# Side-chain replacements in a nanobody designed against isopentenyl-diphosphate delta-isomerase

The target was isopentenyl-diphosphate delta-isomerase from Rhodococcus.

Target sequence: MTLEPDLDIRRHVRLVDDASSDLGIVDKLHAHKDGGVRHRAFSVFMFSLDRRLLLQQRAATKYHWPLVWSNSCCGHPLSKSSVLGDAALRLQQELNVQAIDLTEAGTVEYRFDDSASDLTEWELNHVLFGTIGSTVAPNPDEVAATELVTPQQLREACAGRNVSAWFSTVLDTLLTSEVFLESKFSSEWQPTQGDRQ

Starting nanobody (the binder), numbered sequentially like the target: QVQLVESGGGLVQPGGSLRLSCAASGFNIFRYYTYWVRQAPGKGPEWLSHMSYFLGEKKYTDSVKGRFTISRDNAKNTLYLQMNSLKPDDTAVYYCVAGRSPSSTPYYWGQGTQVTVSS

Structure prediction before any mutation:
Amino acid sequence: MTLEPDLDIRRHVRLVDDASSDLGIVDKLHAHKDGGVRHRAFSVFMFSLDRRLLLQQRAATKYHWPLVWSNSCCGHPLSKSSVLGDAALRLQQELNVQAIDLTEAGTVEYRFDDSASDLTEWELNHVLFGTIGSTVAPNPDEVAATELVTPQQLREACAGRNVSAWFSTVLDTLLTSEVFLESKFSSEWQPTQGDRQ
Amino acid sequence: QVQLVESGGGLVQPGGSLRLSCAASGFNIFRYYTYWVRQAPGKGPEWLSHMSYFLGEKKYTDSVKGRFTISRDNAKNTLYLQMNSLKPDDTAVYYCVAGRSPSSTPYYWGQGTQVTVSS
Repeated sequence: MTLEPDLDIRRHVRLVDDASSDLGIVDKLHAHKDGGVRHRAFSVFMFSLDRRLLLQQRAATKYHWPLVWSNSCCGHPLSKSSVLGDAALRLQQELNVQAIDLTEAGTVEYRFDDSASDLTEWELNHVLFGTIGSTVAPNPDEVAATELVTPQQLREACAGRNVSAWFSTVLDTLLTSEVFLESKFSSEWQPTQGDRQ
Repeated sequence: QVQLVESGGGLVQPGGSLRLSCAASGFNIFRYYTYWVRQAPGKGPEWLSHMSYFLGEKKYTDSVKGRFTISRDNAKNTLYLQMNSLKPDDTAVYYCVAGRSPSSTPYYWGQGTQVTVSS
């Protein structure tokens, strides 16, 4: 289910940011059980110098969403003031990769249920992007596979793969953000008249 | 001038079908988030379905999943909602909505088209 972004964002996102900061840190499993608990998350989109997007497939051994394809990295920040720092750390943990110019593009709120695991993603998600600054070396305990894709390759991949429920929502938040539209990646990553017929 | 115009509503028996159209003018619909929203008498608006901006993924609220299909024809600058297996609870004014971003205003709303499901 997608929230009404204009109405909810103006009224609820600001309140949720404050409430989320004041509530502290809760256990990840508790935050996802029994209809979920609303919490902060981040989604990172890493781009190569030739403007391809790095995708990851979650490892089969992961408790949450095994073998699902998604953006470069997702996580849950523990620091109110350092979402970018927490994301950089998670990029090292999952992919052994450094980011150049890691930047926050915006936020989006969503809620998705996974009937297979009886878990819920109810998140205020900080959408981040940056440039791949070192060789990607996936940690096999976290990541089953990676792939660098062009826009056309991404559309083909998403049509044929098990993709995270949040992927299209966080991607769209990135691609429409002012900071991304001003970036060197923007012209490659916009829809054209021939897309999505 | 930016405009969204819905059409295709009407009276239909339970179990019937309707196809709603939303013609956009003054902007390219494929560069916007596009949604279908309905409002039943005395109730707040209910977001039914949208197409994602880049991938064109189709999402639905639980109450219509499996019965309604959103689609878009970029060449005609038109958004569609195919509504099958209609129920009396589907009676509402249906609106087409377009926005620049999931996180920002403004949204453009159509005038709405009435759908009435009754025997």

All structures and outcomes were computed rather than measured.

## L55S/T105I

Given L55S/T105I, the model expected greatly diminished binding relative to the starting design, which remained the reference. The binder's Leu55, in CDR2, had lain against target Arg155, Cys158, Phe167, Ser168 and Leu171, and its Thr105, in CDR3, against Arg10. The variant could not be placed reliably. A small, polar serine probably left the hydrophobic part of the Leu55 site uncovered, although T105I may have contributed.

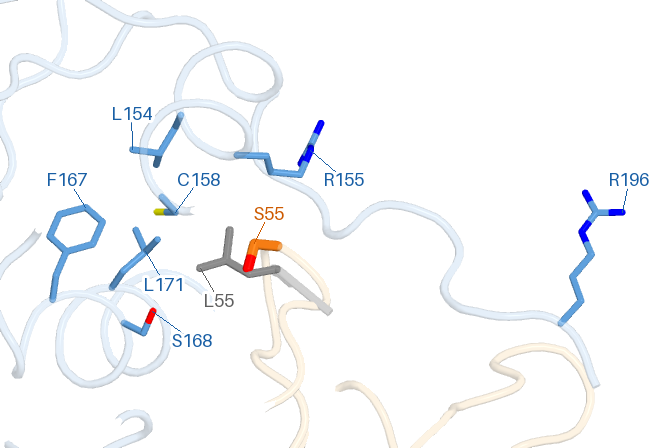
L55S beside target Arg155, Cys158, Phe167 and Leu171, with the old side chain gray, the new one orange and target residues blue. Here and below, any dashes link polar atoms that lie close in one sampled model; the description keeps to bonds found in a majority of the models.

## F54L/K59I

The binder was altered by F54L/K59I, both in CDR2, and its predicted grip loosened. Phe54 had occupied a largely hydrophobic pocket formed by target Pro151, Leu154, Arg155, Leu171, Leu175, Trp189, Gln190 and Pro191. In a shifted pose, leucine packed only against Leu171, Leu175 and Trp189, and the backbone hydrogen bond moved from Asp172 to Arg155. Ile59 lost only a marginal contact with target Ala165, so an underfilled pocket seemed the likelier cause.

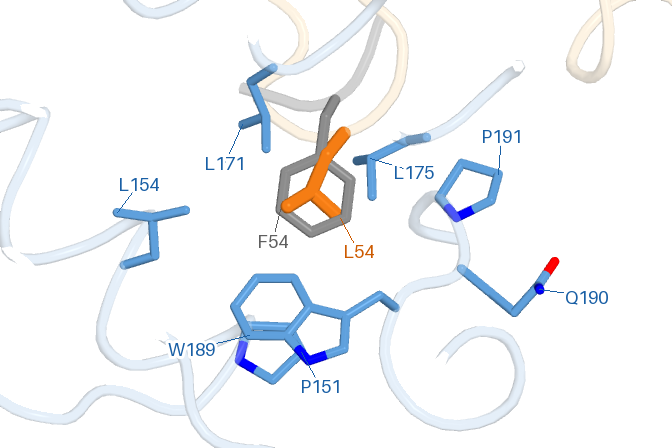
F54L among target Pro151, Leu154, Leu171, Leu175 and Trp189.

## Y53F/R100K/S101G

Computed binding for Y53F/R100K/S101G was essentially unaltered, and the reference was kept. Like the tyrosine before it, Phe53 in CDR2 packed against target Asp172, Leu175, Thr176 and Pro191 and made a backbone hydrogen bond to Asp172, suggesting that the hydroxyl was dispensable here. CDR3 positions 100 and 101 still only grazed target Thr176. The pose moved, and binder Glu57 lost its hydrogen bond to Ser168.

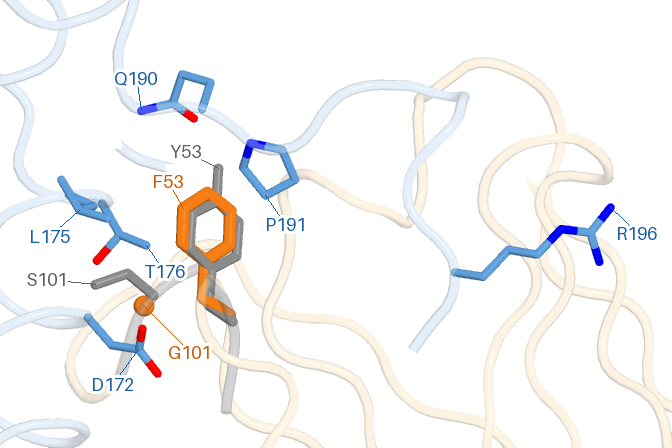
Y53F/S101G near target Asp172, Leu175, Thr176 and Pro191.

## Y53A/S103H/Y107G

With Y53A/S103H/Y107G applied, predicted binding was reduced. Ala53 kept its backbone hydrogen bond and packing with target Asp172 but no longer reached Leu175, Thr176 or Pro191. The CDR3 replacements removed only glancing contacts with target Thr107 and Asp6, so the missing ring was the more plausible explanation. A new salt bridge from binder Lys58 to target Asp195, in the shifted pose, did not compensate.

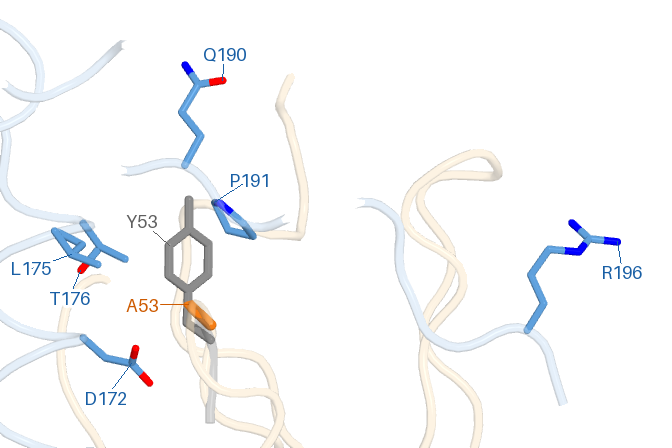
Y53A near target Asp172, Leu175, Thr176 and Pro191.

## H50N/L55Y/S103G

Introduced into the binder, H50N/L55Y/S103G compromised the modelled affinity and left the pose uncertain. His50 in CDR2 had made no consistent contact, and Ser103 had only brushed target Thr107. Tyrosine may have fitted poorly into the Leu55 site between target Cys158, Phe167 and Leu171. Since serine had also fared badly, that site might favor the shape of leucine, although neither replacement was tested alone.

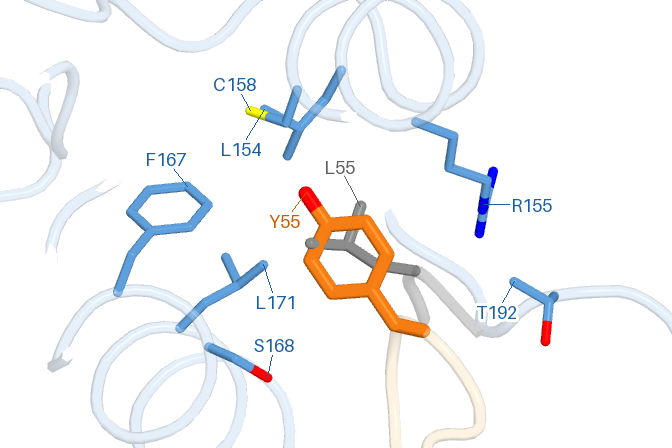
L55Y beside target Arg155, Cys158, Phe167 and Leu171.

## H50R/F54L/Y107F

Given H50R/F54L/Y107F, the model expected diminished binding and found no dependable pose. Binder His50 and Tyr107 had offered the target little or no contact, whereas Phe54 had filled the pocket around Leu171, Leu175 and Trp189. A second loss with the smaller leucine suggested a need for the ring, though arginine at 50 could also have disturbed the binder's own structure.

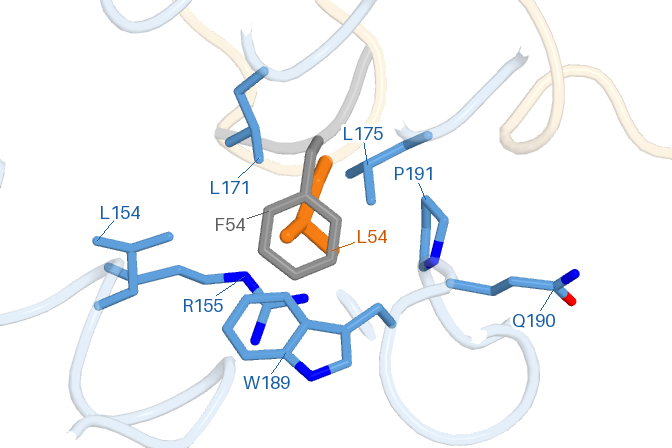
F54L among target Leu154, Leu171, Leu175 and Trp189.

## G56A/P106L

The binder was altered by G56A/P106L, and its predicted grip tightened, making this variant the reference. Gly56 in CDR2 had no stable contact, but the methyl group of alanine met target Gln197. CDR3 position 106 engaged the target neither before nor after. As the pose adjusted, binder Ser101 settled against Thr176 and Glu57 lost its hydrogen bond to Ser168. These modest changes did not fully explain the gain, which may have involved loop conformation.

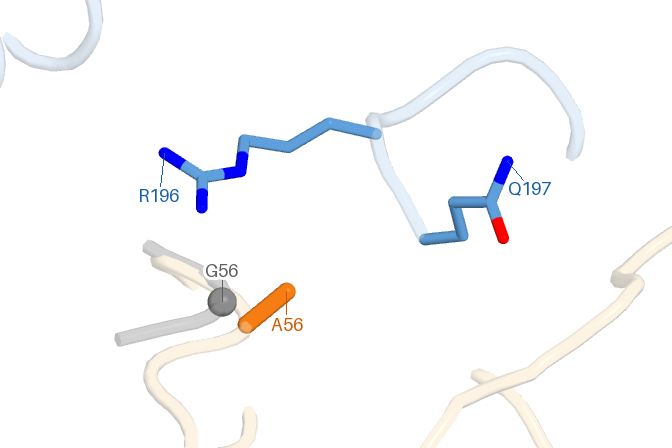
G56A beside target Arg196 and Gln197.

## F30K/Y33L/S52I

Computed binding for F30K/Y33L/S52I was much weaker than for the new reference, and no reliable pose emerged. In CDR1, Phe30 had rested on target Pro191, Thr192 and Gln193, and Tyr33 on Asp172, while Ser52 in CDR2 had hydrogen-bonded to Ser168. Leucine and isoleucine side chains cannot form hydrogen bonds and may have suited these polar partners poorly, but the three effects could not be separated.

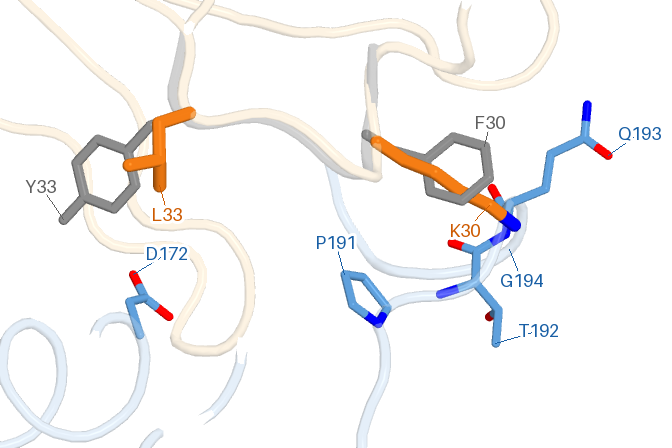
F30K/Y33L, laid onto the earlier pose, near target Asp172, Pro191, Thr192 and Gln193.

## F54S/R100Q

With F54S/R100Q applied, predicted binding was sharply reduced, and the binder's position became uncertain. Its Arg100 had been only at the margin of target Thr176 and Leu181, whereas Phe54 had lain among Leu154, Leu171, Leu175 and Trp189. Serine would leave most of that pocket empty and put a hydroxyl in nonpolar surroundings, which probably accounted for much of the loss.

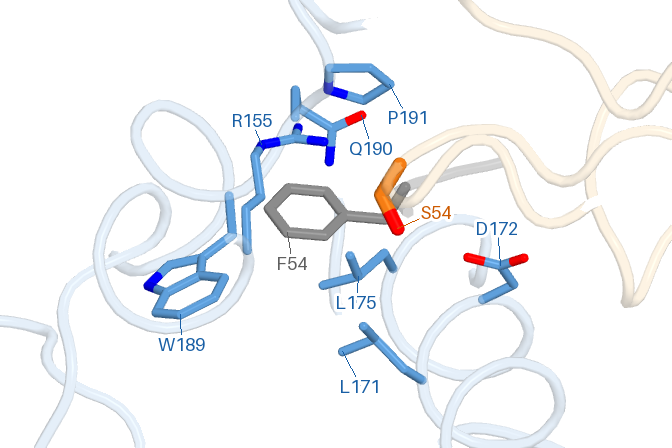
F54S, laid onto the earlier pose, among target Leu171, Leu175 and Trp189.

## F30G/K58I

Introduced into the binder, F30G/K58I severely compromised the modelled affinity. Gly30 retained only a trace of contact with target Pro191 and none with Thr192 or Gln193, while Ile58 in CDR2 lost the lysine's faint contact with Gln197. The binder shifted, its Arg31 gaining a hydrogen bond to Gln190 and its framework Asn74 losing one to the Gln193 backbone. Glycine may have both removed packing and made CDR1 too flexible, although K58I could have shared responsibility.

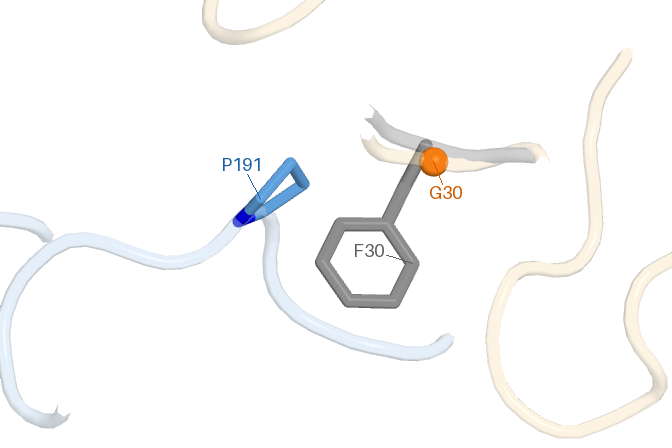
F30G beside target Pro191, with the old binder laid onto the new pose.

## Y33Q/G99Q

Given Y33Q/G99Q, the model expected greatly improved binding, and both replacements were carried into the reference. Tyr33 had merely packed against target Asp172, whereas Gln33 also hydrogen-bonded to it, an amide being a good donor for a carboxylate. CDR3 position 99 made no steady contact as either residue. In the adjusted pose, binder Glu57 regained its hydrogen bond to Ser168 and Phe54 its contact with Pro191. The bond to Asp172 was the most direct explanation, but an indirect effect of G99Q remained possible.

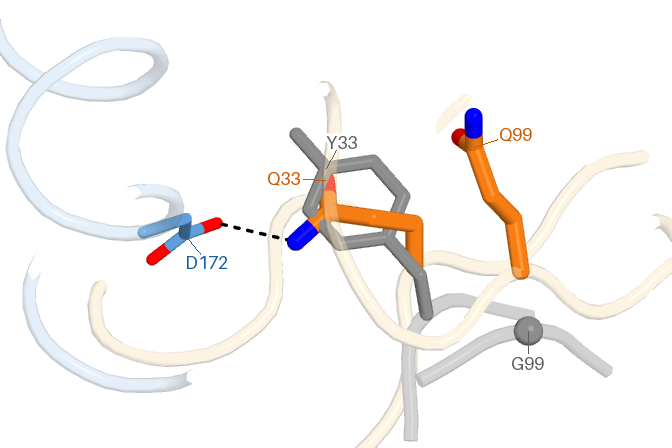
Y33Q/G99Q with target Asp172.

## F30E/Y53K

The binder was altered by F30E/Y53K, and its predicted grip loosened. Glu30 kept contact with target Pro191 but not Thr192 or Gln193. Lys53 still reached Asp172, Thr176 and Pro191, yet lost the tyrosine's packing on Leu175 and the hydrogen bond it made to Gln190 in this reference. A slender, charged chain was probably a poor substitute for the ring. The shifted pose also cost framework hydrogen bonds to target Gln193 and Asp195.

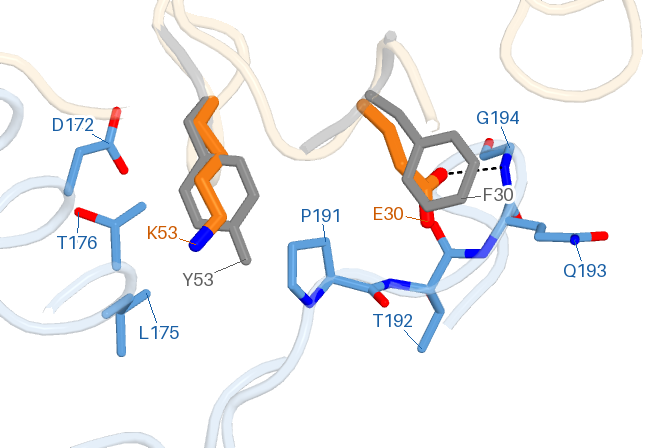
F30E/Y53K near target Asp172, Leu175, Thr176 and Pro191, with the old binder laid onto the new pose.

## F30Y/S101D

Computed binding for F30Y/S101D was weaker. Tyr30 preserved the contacts with target Pro191 and Gln193 but not Thr192. Ser101 had hydrogen-bonded to target Thr176, whereas Asp101 only rested against it, and neighboring Arg100 lost its packing there. Trading a hydrogen bond for a charge with no evident partner may have been costly, although F30Y was not ruled out.

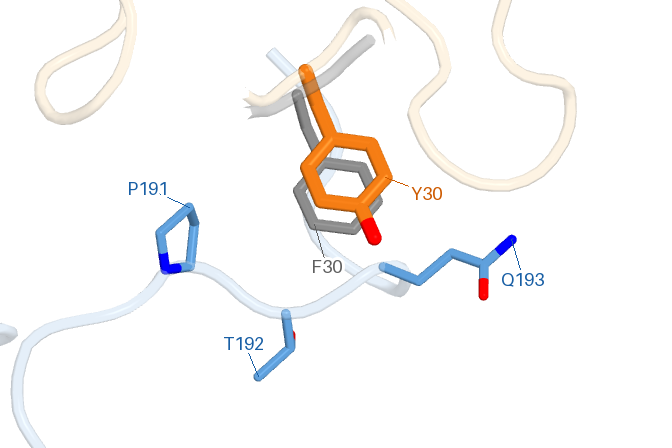
F30Y beside target Pro191, Thr192 and Gln193.

## Y53V/S101W

With Y53V/S101W applied, predicted binding was greatly reduced. Val53 held on to target Asp172 and Pro191 but lost Leu175, Thr176 and the hydrogen bond to Gln190, presumably because it was too short. The bulky Trp101 only skimmed Thr176, where serine had formed a hydrogen bond. Both replacements thus thinned the contact with the same target helix, and in the altered pose binder Gln33 no longer packed against Asp172.

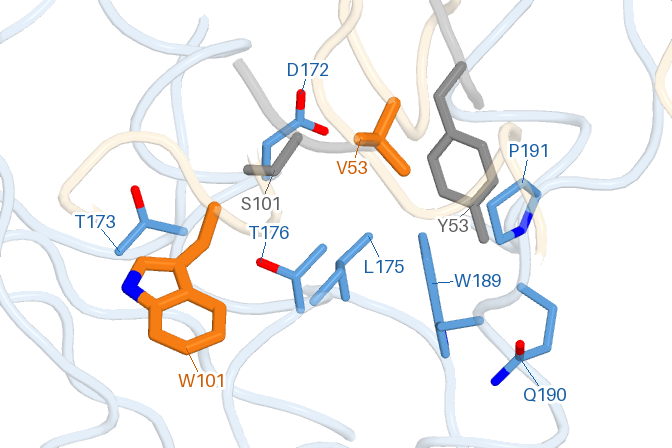
Y53V/S101W near target Asp172, Leu175, Thr176 and Pro191.

## F54L/L55F

Introduced into the binder, F54L/L55F severely compromised the modelled affinity. Leu54 lost target Pro151, Leu154 and Leu171, along with the backbone hydrogen bond to Arg155. Phe55 retained Leu154, Arg155 and Leu171 but lost Cys158, Phe167 and Ser168. Because the exchange preserved composition and left the pose in place, it suggested that each site selected for shape as well as hydrophobicity.

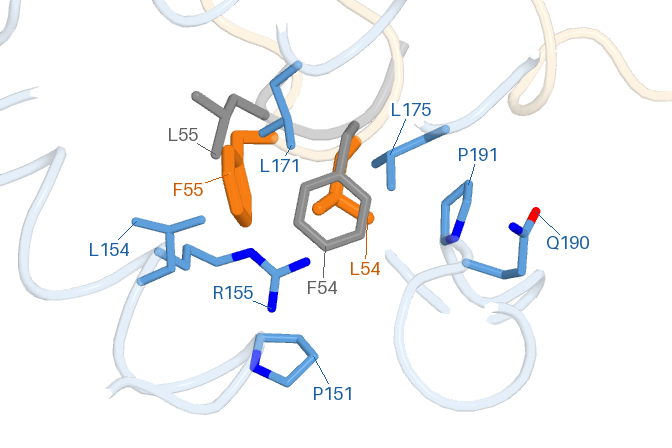
F54L/L55F among target Pro151, Leu154, Arg155, Leu171 and Leu175.

## F30E/S52Y/R100K

Given F30E/S52Y/R100K, the model expected improved binding, and the variant became the reference. Ser52 had hydrogen-bonded to target Ser168, whereas Tyr52 packed across Ser168 and Thr169 and hydrogen-bonded to the latter. In the shifted pose, binder Lys59 also bonded to the backbone of Ala165, while Tyr53 lost its bond to Gln190. Glu30 kept only Pro191, and Lys100 drew back from Thr176. Tyr52 was therefore the likeliest source of the gain, though it was not isolated, and a ring at 30 was evidently not essential.

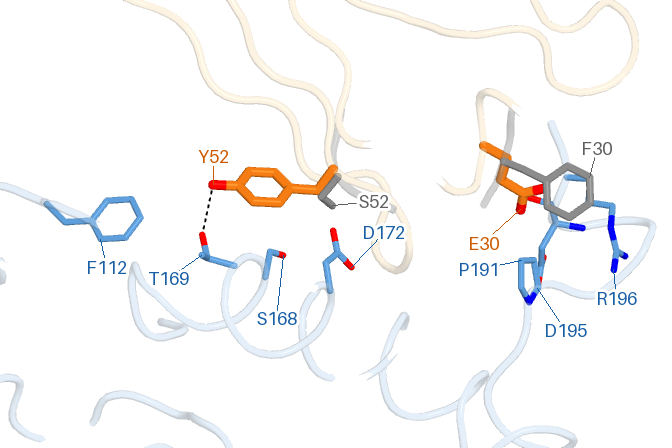
F30E/S52Y near target Ser168, Thr169 and Pro191.

## R31I/F54L/S101L

The binder was altered by R31I/F54L/S101L, and its predicted grip loosened greatly, leaving no trustworthy pose. Arg31 in CDR1 had hydrogen-bonded to target Gln190 and packed on Pro191, and Ser101 had bonded to Thr176. Aliphatic side chains could reproduce neither bond. Those losses probably compounded the poorer filling of the pocket by Leu54.

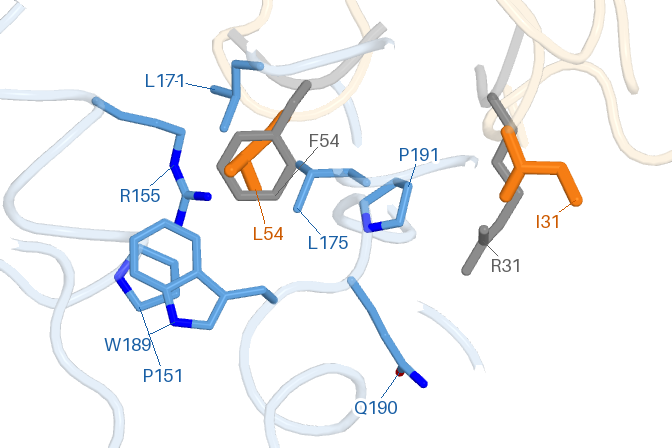
R31I/F54L near target Leu171, Leu175, Trp189, Gln190 and Pro191.

## Q33H/F54D

Computed binding for Q33H/F54D was far weaker, and the variant could not be placed with confidence. Asp54 would bring a negative charge into the hydrophobic pocket that Phe54 had filled, close to the target's acidic Asp172. His33 might also have lacked the geometry to maintain the glutamine's hydrogen bond to Asp172, although its share of the loss was unknown.

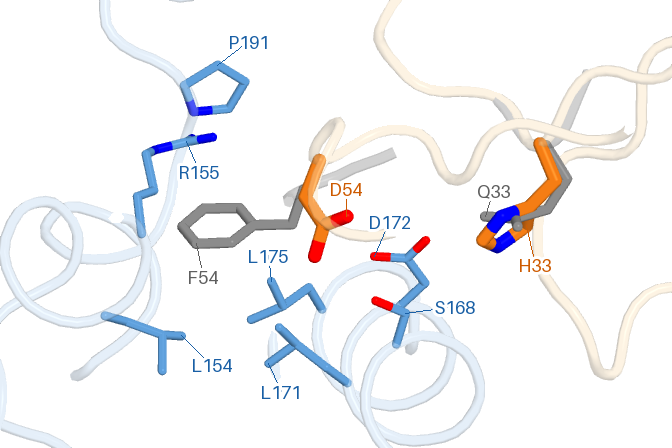
Q33H/F54D, laid onto the earlier pose, near target Leu171, Asp172 and Leu175.

## The final design and the preferences of the target

The best design combined G56A/P106L, Y33Q/G99Q and F30E/S52Y/R100K. It was predicted to bind far better than the starting nanobody, through a confidently modelled interface.

Final sequence: QVQLVESGGGLVQPGGSLRLSCAASGFNIERYQTYWVRQAPGKGPEWLSHMYYFLAEKKYTDSVKGRFTISRDNAKNTLYLQMNSLKPDDTAVYYCVAQKSPSSTLYYWGQGTQVTVSS

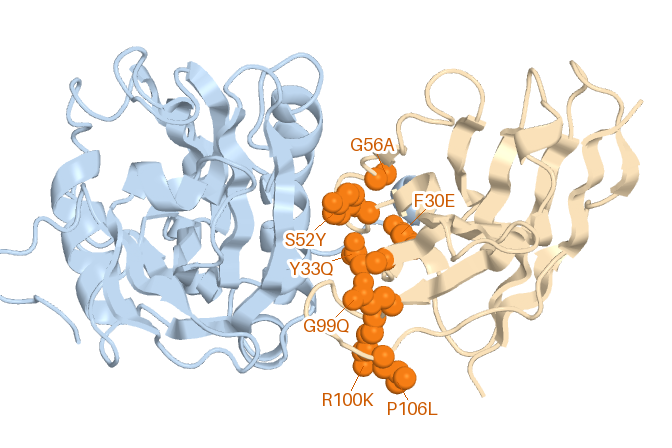
The final complex, with the target pale blue, the binder pale orange and side chains that differ from the start as orange spheres.

The predictions favored a hydrophobic center supplied by CDR2: phenylalanine at 54 in the target pocket around Leu154, Leu171, Leu175 and Trp189, leucine at 55 against Cys158 and Phe167, and an aromatic ring at 53 over Leu175, Thr176 and Pro191. Around this center they favored hydrogen-bonding side chains, with binder Gln33 meeting target Asp172, Tyr52 meeting Thr169, Glu57 meeting Ser168, Ser101 meeting Thr176 and Arg31 meeting Gln190. Position 30, beside target Pro191, could accommodate glutamate.

Because replacements were always made in combination, these preferences remained inferences. The predictions argued against smaller, polar or charged residues at 54, serine or aromatic rings at 55, loss of the ring at 53, and nonpolar replacements for the side chains that formed hydrogen bonds at the rim.